Designing a nanobody against bis(5'-nucleosyl)-tetraphosphatase

A phenylalanine on a loop, with a tyrosine and two lysines nearby, marks this site on the asymmetrical bis(5'-nucleosyl)-tetraphosphatase of Gammaproteobacteria. Every structure and outcome here reflects a computed picture of the interface, not an experiment.

Target sequence: MVLSAGVVVIRREGESCRFLLLRVFNYWDFPKGEVEPGEDPLVAARREVREETGIAELEFPWGEIFVETEPYGSSRRRKVARYYLAETAVREVELPVNPELGRPEHDEYRWASYEEARRLLGERVGKVLRWAAERSGCR

Starting nanobody: QVQLVESGGGLVQAGDSLRLSCAASGRTDSLIETGWFRQAPGKERERVASIRVYGGSTDYADSVKGRFTISRDNAKRTLYLQMNTLKPEDTAVYYCAAFDGDEGMYWGQGTQVTVSS

Co-folded model of the target and the binder:
């Protein structure tokens, strides 16, 4: 079982919230990646946010709560994704260039409203969005 | 765990056609979308065309619509790009790419296409 760790990153705009999403092809997700051997999952989640978006400044006003997906993926490489919940004041996102590819691994980023995120995300990650909205009070 | 190998590139004249192929090997059963990207000197890599592994729906960059056709042969695990009516601005390294819907993004080494006027 492979564990990936990521963060639902929220940015407040007055009474509304924005959710940080990344796209590959036509598929959207929150920033996340595989937890390395011996690495703490929250440390991995923070690292992946920084590596994929340039954001290092995350606050955890709800504590280090998380949700995990049901297992998914092929029978030979089953995965679980753990998503923490965090807030940032940082607006700037940089999609870093992968040195081996000469381009970012993600095609696009978006600070999405709840309704937009709900439309963009698939069923598995959409459950994570709903959990995050419930815990944060963000819509 | 997925390997992609492109072939079919070359030097051609404007107006010519070329067909690119991409052979996939390894653990390909998890892939959900495949496509072609290209990168011209001094430019960022751009998506040219993509096709879903299941259902076969396609998407094209505006600059190639009507001229390029993406297709798959699932039995041979091969992706194709038929490029008709080539223009000098189509000159680029063309890369095959595949995505597993999660964190698995795979790239080939690229094949050069050069279109002279």

Numbering is sequential along each chain, not by an antibody scheme. Initially, binder E33, F37, S50, F99 and M105 surround target F25, while binder D102 and E103 pair with target K32 and K79. All edits are to the binder, and the starting design is the first running best.

Q: What does F99R/M105F, in CDR3, do?

A: It is predicted to diminish binding. Binder F99 lies against target V24, F25 and Y27, whereas arginine keeps only F25. Binder position 105 retains target V24 but loses F25, and CDR1 lets go of target Y27. A charged side chain may suit this nonpolar patch poorly, though neither edit is tested alone. Both are dropped.

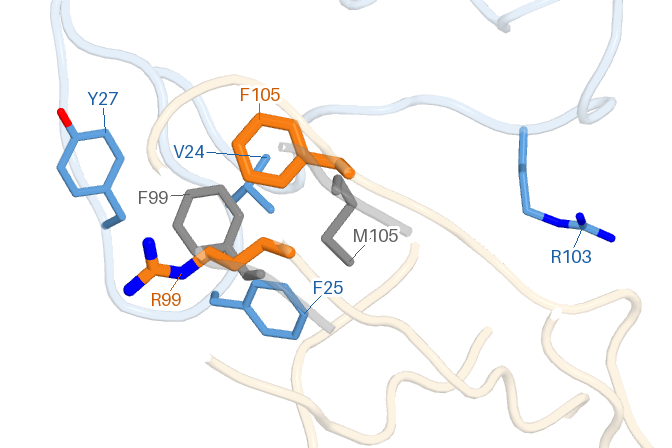
F99R/M105F beside target V24, F25 and Y27, with old side chains gray, new ones orange and target residues blue. Throughout, dashed lines are the polar contacts of just the one model drawn; the discussion ignores those that don't recur across predictions.

Q: How does T34Y/D102W, in CDR1 and CDR3, fare?

A: Predicted affinity is much lower. Binder T34 only grazes target F25, but binder D102 forms salt bridges with target K32 and K79 and a hydrogen bond with Y72. Tryptophan cannot supply that charge, which may be why the variant has no reliable placement. The starting design stays.

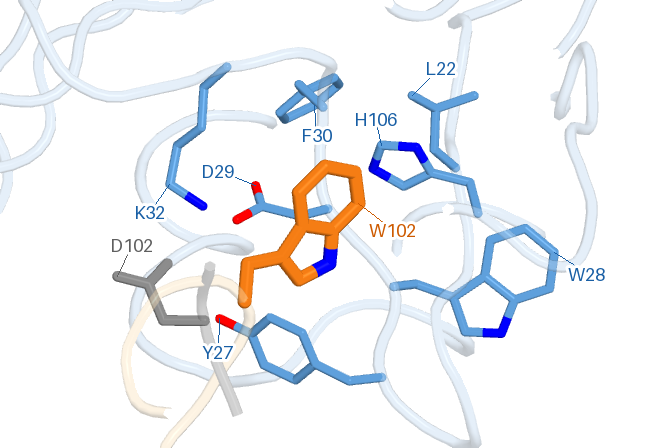
D102W with target Y27, D29 and K32.

Q: What follows from G101R/D102S in CDR3?

A: The pair is computed to be strongly unfavorable and is discarded. Binder G101 sits at the edge of target R124, so arginine could bring repulsion just as serine removes the charge facing the target lysines. This remains an inference, since no dependable complex emerges.

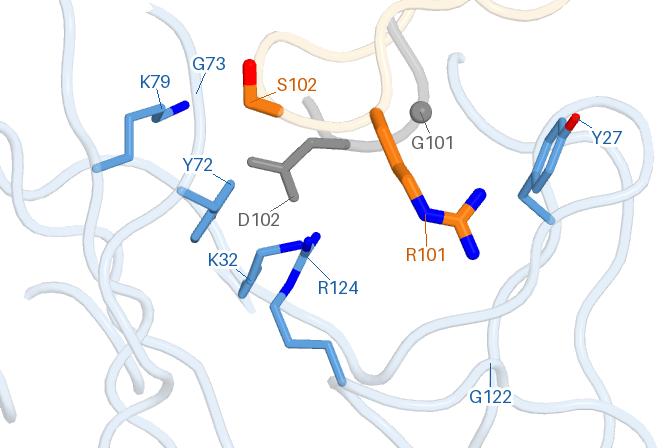
G101R/D102S with target K32, Y72, K79 and R124.

Q: What is the effect of R27Q/R52E, in CDR1 and CDR2?

A: It is predicted to boost binding and becomes the running best. Glutamine removes a positive charge near target R76, binder position 52 trades a faint touch on target Y27 for one on N26, and binder R45 gains contact with target L101. Reduced repulsion may contribute, but the edits' shares cannot be separated.

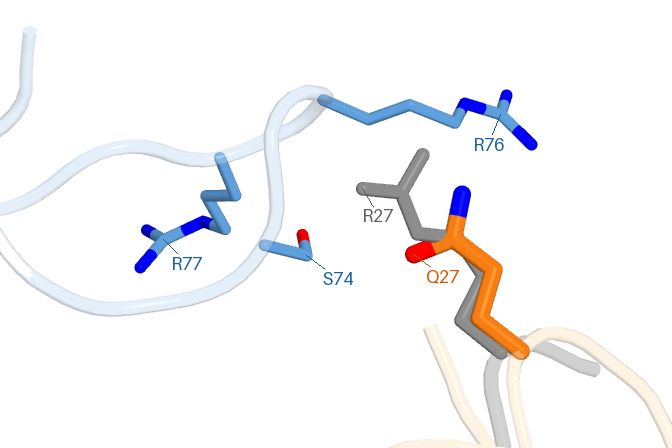
R27Q near target S74, R76 and R77.

Q: How does Q27R/I32L, in CDR1, compare?

A: Predicted affinity is higher, and both edits carry forward alongside E52. The restored arginine only brushes target S74 and R76, and leucine rests on target Y27 as isoleucine does. Binder E33 gains a hydrogen bond to target N26, while binder E103 loses contact with target G33. Arginine's return casts doubt on charge relief at position 27 as the explanation for the previous trial.

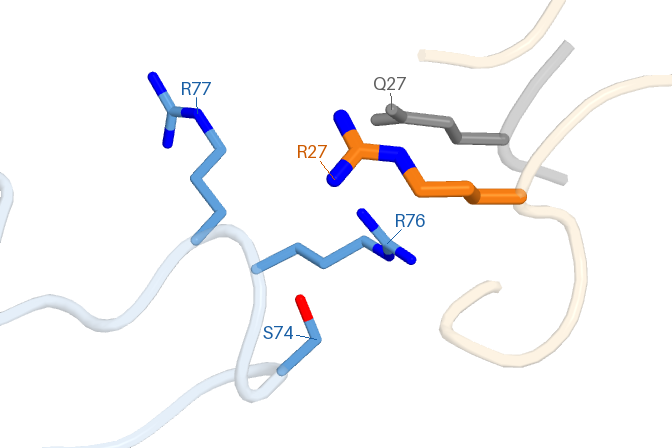
Q27R near target S74, R76 and R77.

Q: What happens with G101I/D102G in CDR3?

A: It is computed to be unfavorable and is not kept. Isoleucine reaches target Y72, but glycine offers only a backbone hydrogen bond to target K79 in place of the aspartate's salt bridges. Binder E103 also loses target S4 and K32. New CDR1 contacts with target G73, S74 and S75 apparently fail to compensate.

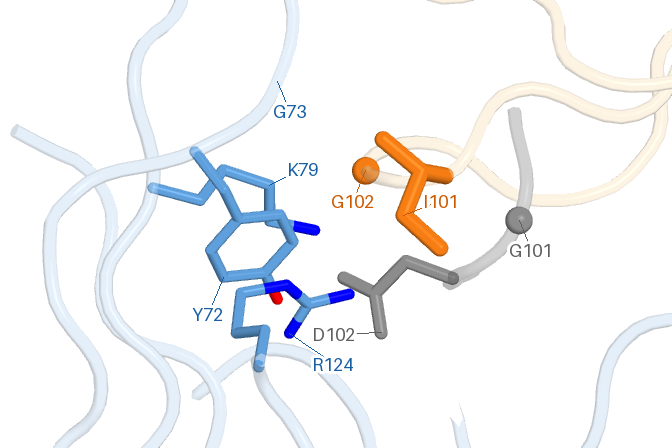
G101I/D102G near target Y72 and K79, with the old binder laid onto the new pose.

Q: What comes of E52N/F99L, in CDR2 and CDR3?

A: It is predicted to diminish binding sharply, so the running best stands. The local contacts do not explain this: asparagine gains a hydrogen bond to target Y27, and leucine still meets target V24, F25 and Y27. The cost may be indirect, as binder D102 loses its salt bridge to target K32 and its hydrogen bond to Y72.

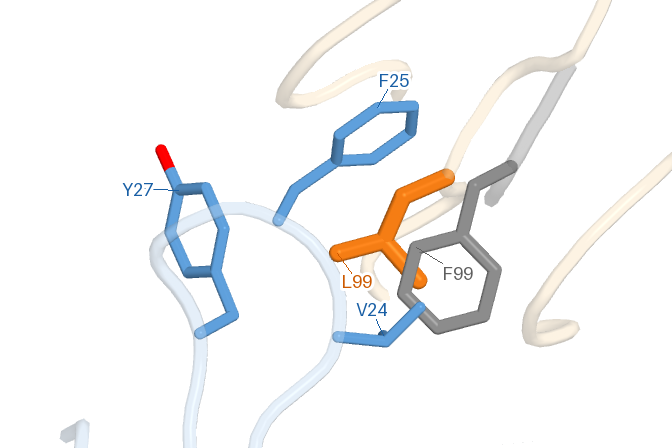
F99L with target V24, F25 and Y27.

Q: How does E33N/E103L, in CDR1 and CDR3, turn out?

A: Predicted affinity is far lower, and the edits are dropped. In the running best, binder E33 touches target F25 and hydrogen-bonds to N26, while binder E103 bonds to target S4, K32 and K79. Leucine's side chain cannot make such polar links. The variant has no trustworthy pose, and either edit could be responsible.

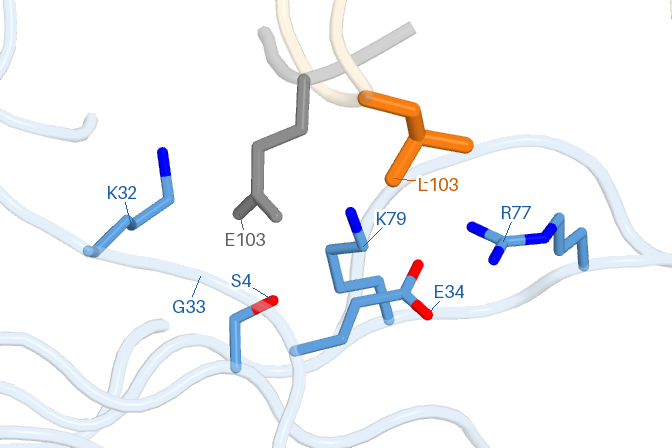
E103L near target S4, K32 and K79, with the variant laid onto the earlier design's pose.

Q: What does S50D/G101K, in CDR2 and CDR3, do?

A: It is computed to be highly unfavorable and is set aside. Binder S50 lies against target F25, and binder G101 skims target Y27. Aspartate beside an aromatic ring may be costly, as may losing glycine's flexibility, but the variant's placement is too uncertain to tell.

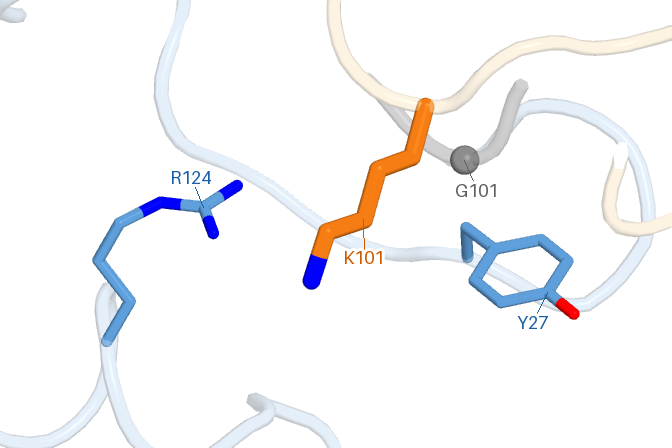
G101K near target Y27 and R124, with the variant laid onto the earlier design's pose.

Q: What results from L32M/M105L, in CDR1 and CDR3?

A: The pair is computed to be favorable and joins the running best. Methionine keeps the contact with target Y27, while binder position 105 moves from target F25 to V24. Binder A97 now meets target F25, and binder E33 engages target N26 more fully, including its backbone. These conservative swaps may let their neighbors fit more closely.

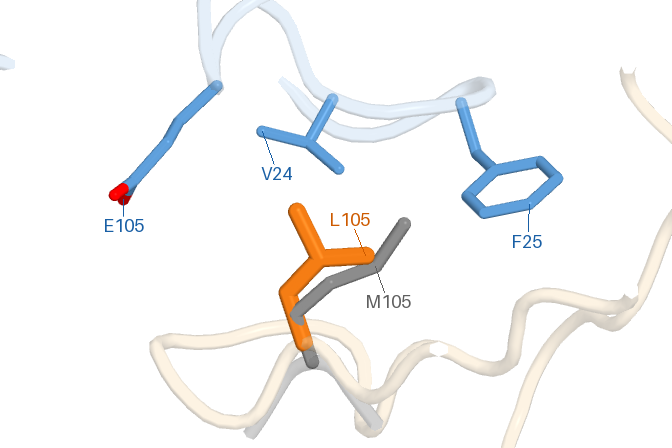
M105L with target V24, F25 and E105.

Q: How does G35S/L105F, in CDR1 and CDR3, fare?

A: It is predicted to diminish binding greatly, and neither edit stays. Serine turns a marginal contact with target F25 into a closer one, binder R47 also reaches that ring, and phenylalanine keeps target V24. However, binder E33 loses its hold on target N26, suggesting that added bulk disturbs nearby hydrogen bonds.

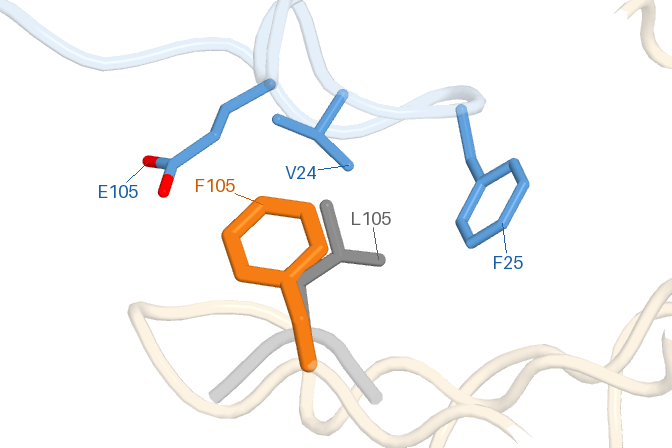
L105F with target V24, F25 and E105.

Q: What about E33P/S50D, in CDR1 and CDR2?

A: Predicted affinity is much lower, leaving the running best unchanged. Both original residues touch target F25, and proline cannot reproduce the glutamate's hydrogen bonds to target N26. As in the earlier trial containing S50D, no credible pose is found, although neither trial isolates that edit.

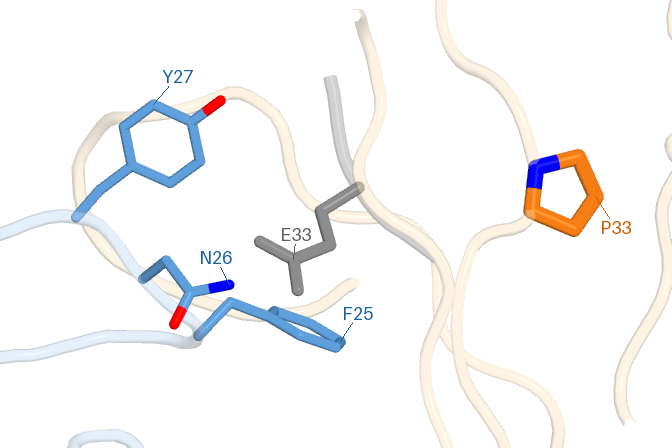
E33P near target F25, N26 and Y27, with the variant laid onto the earlier design's pose.

Q: What is the effect of A98Y/E103V in CDR3?

A: It is computed to be very unfavorable and is discarded. Binder A98 hardly reaches target F25, and tyrosine finds no stable partner. Valine touches target E34 but gives up the glutamate's bonds to target S4, K32 and K79. The nanobody shifts, perhaps for lack of that anchor, and its R45 loses hydrogen bonds to the backbone of target L101 and G102.

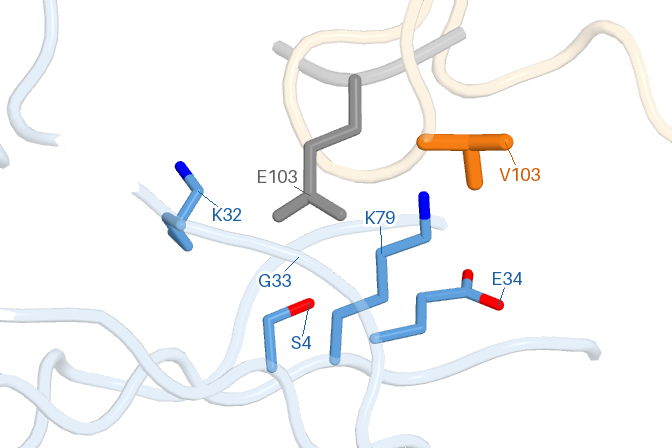
E103V with target S4, K32, E34 and K79.

Q: How does A97L/D102G, in CDR3, compare?

A: Predicted affinity is far lower, so the running best holds. Leucine may crowd target F25 where alanine fits, and glycine removes the charge paired with target K32 and K79. The variant cannot be placed with confidence, so both explanations are tentative.

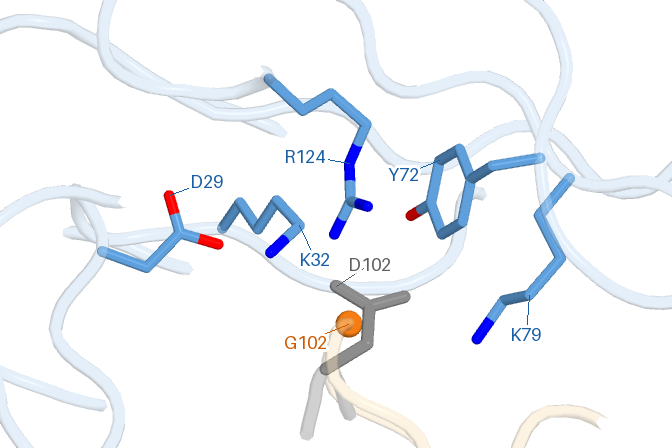
D102G with target K32, Y72 and K79.

Q: What happens with E33D/D102Q, in CDR1 and CDR3?

A: It is predicted to diminish binding severely and is not adopted. Aspartate shortens the side chain reaching target N26, while glutamine neutralizes one facing target K32 and K79. No reliable pose results, suggesting that reach, charge or both matter even in modest substitutions.

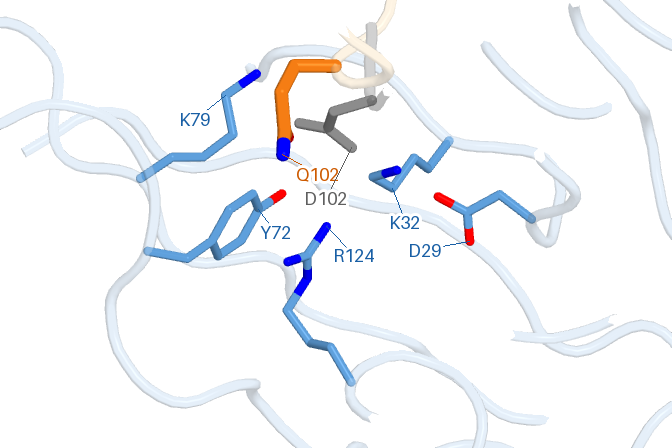
D102Q near target K32, Y72 and K79, with the variant laid onto the earlier design's pose.

The overall best design comes from the L32M/M105L trial and differs from the start by I32M/R52E/M105L. Its predicted affinity is much higher than the starting design's, and its interface is modelled with confidence.

Final nanobody: QVQLVESGGGLVQAGDSLRLSCAASGRTDSLMETGWFRQAPGKERERVASIEVYGGSTDYADSVKGRFTISRDNAKRTLYLQMNTLKPEDTAVYYCAAFDGDEGLYWGQGTQVTVSS

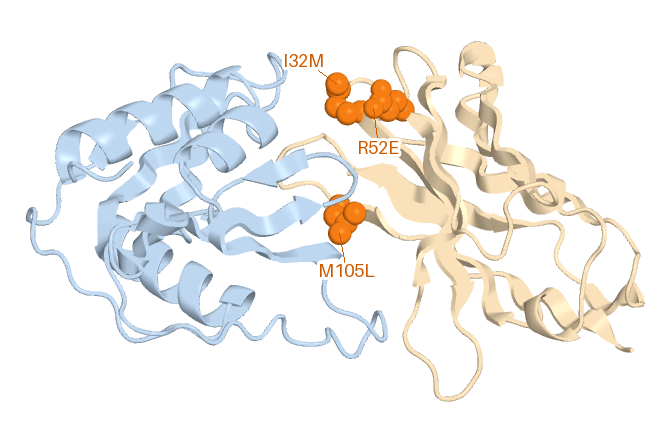
The final complex, with the target pale blue, the binder pale orange and side chains that differ from the start as orange spheres.

Against this target, the predictions favor acidic side chains at binder positions 102 and 103, paired with target K32 and K79 and hydrogen-bonded to Y72 and S4. Every trial replacing either has lower predicted affinity, though always with a second edit present.

They also favor a close fit around target F25, built from binder F37 and F99, small residues at 50 and 97, and a glutamate at 33 that reaches target N26. Medium-sized nonpolar side chains, binder M32 and L105, cover target Y27 and V24, while framework R45 and W107 hold the target loop from L101 to R103. Binder E52 accompanies the predicted gains without a clear contact to explain its role.

The paired trials argue against new charges beside target F25, phenylalanine at binder position 105, and large replacements for binder G101. The predictions favor modest changes around the edges that leave the salt bridges and the aromatic core intact.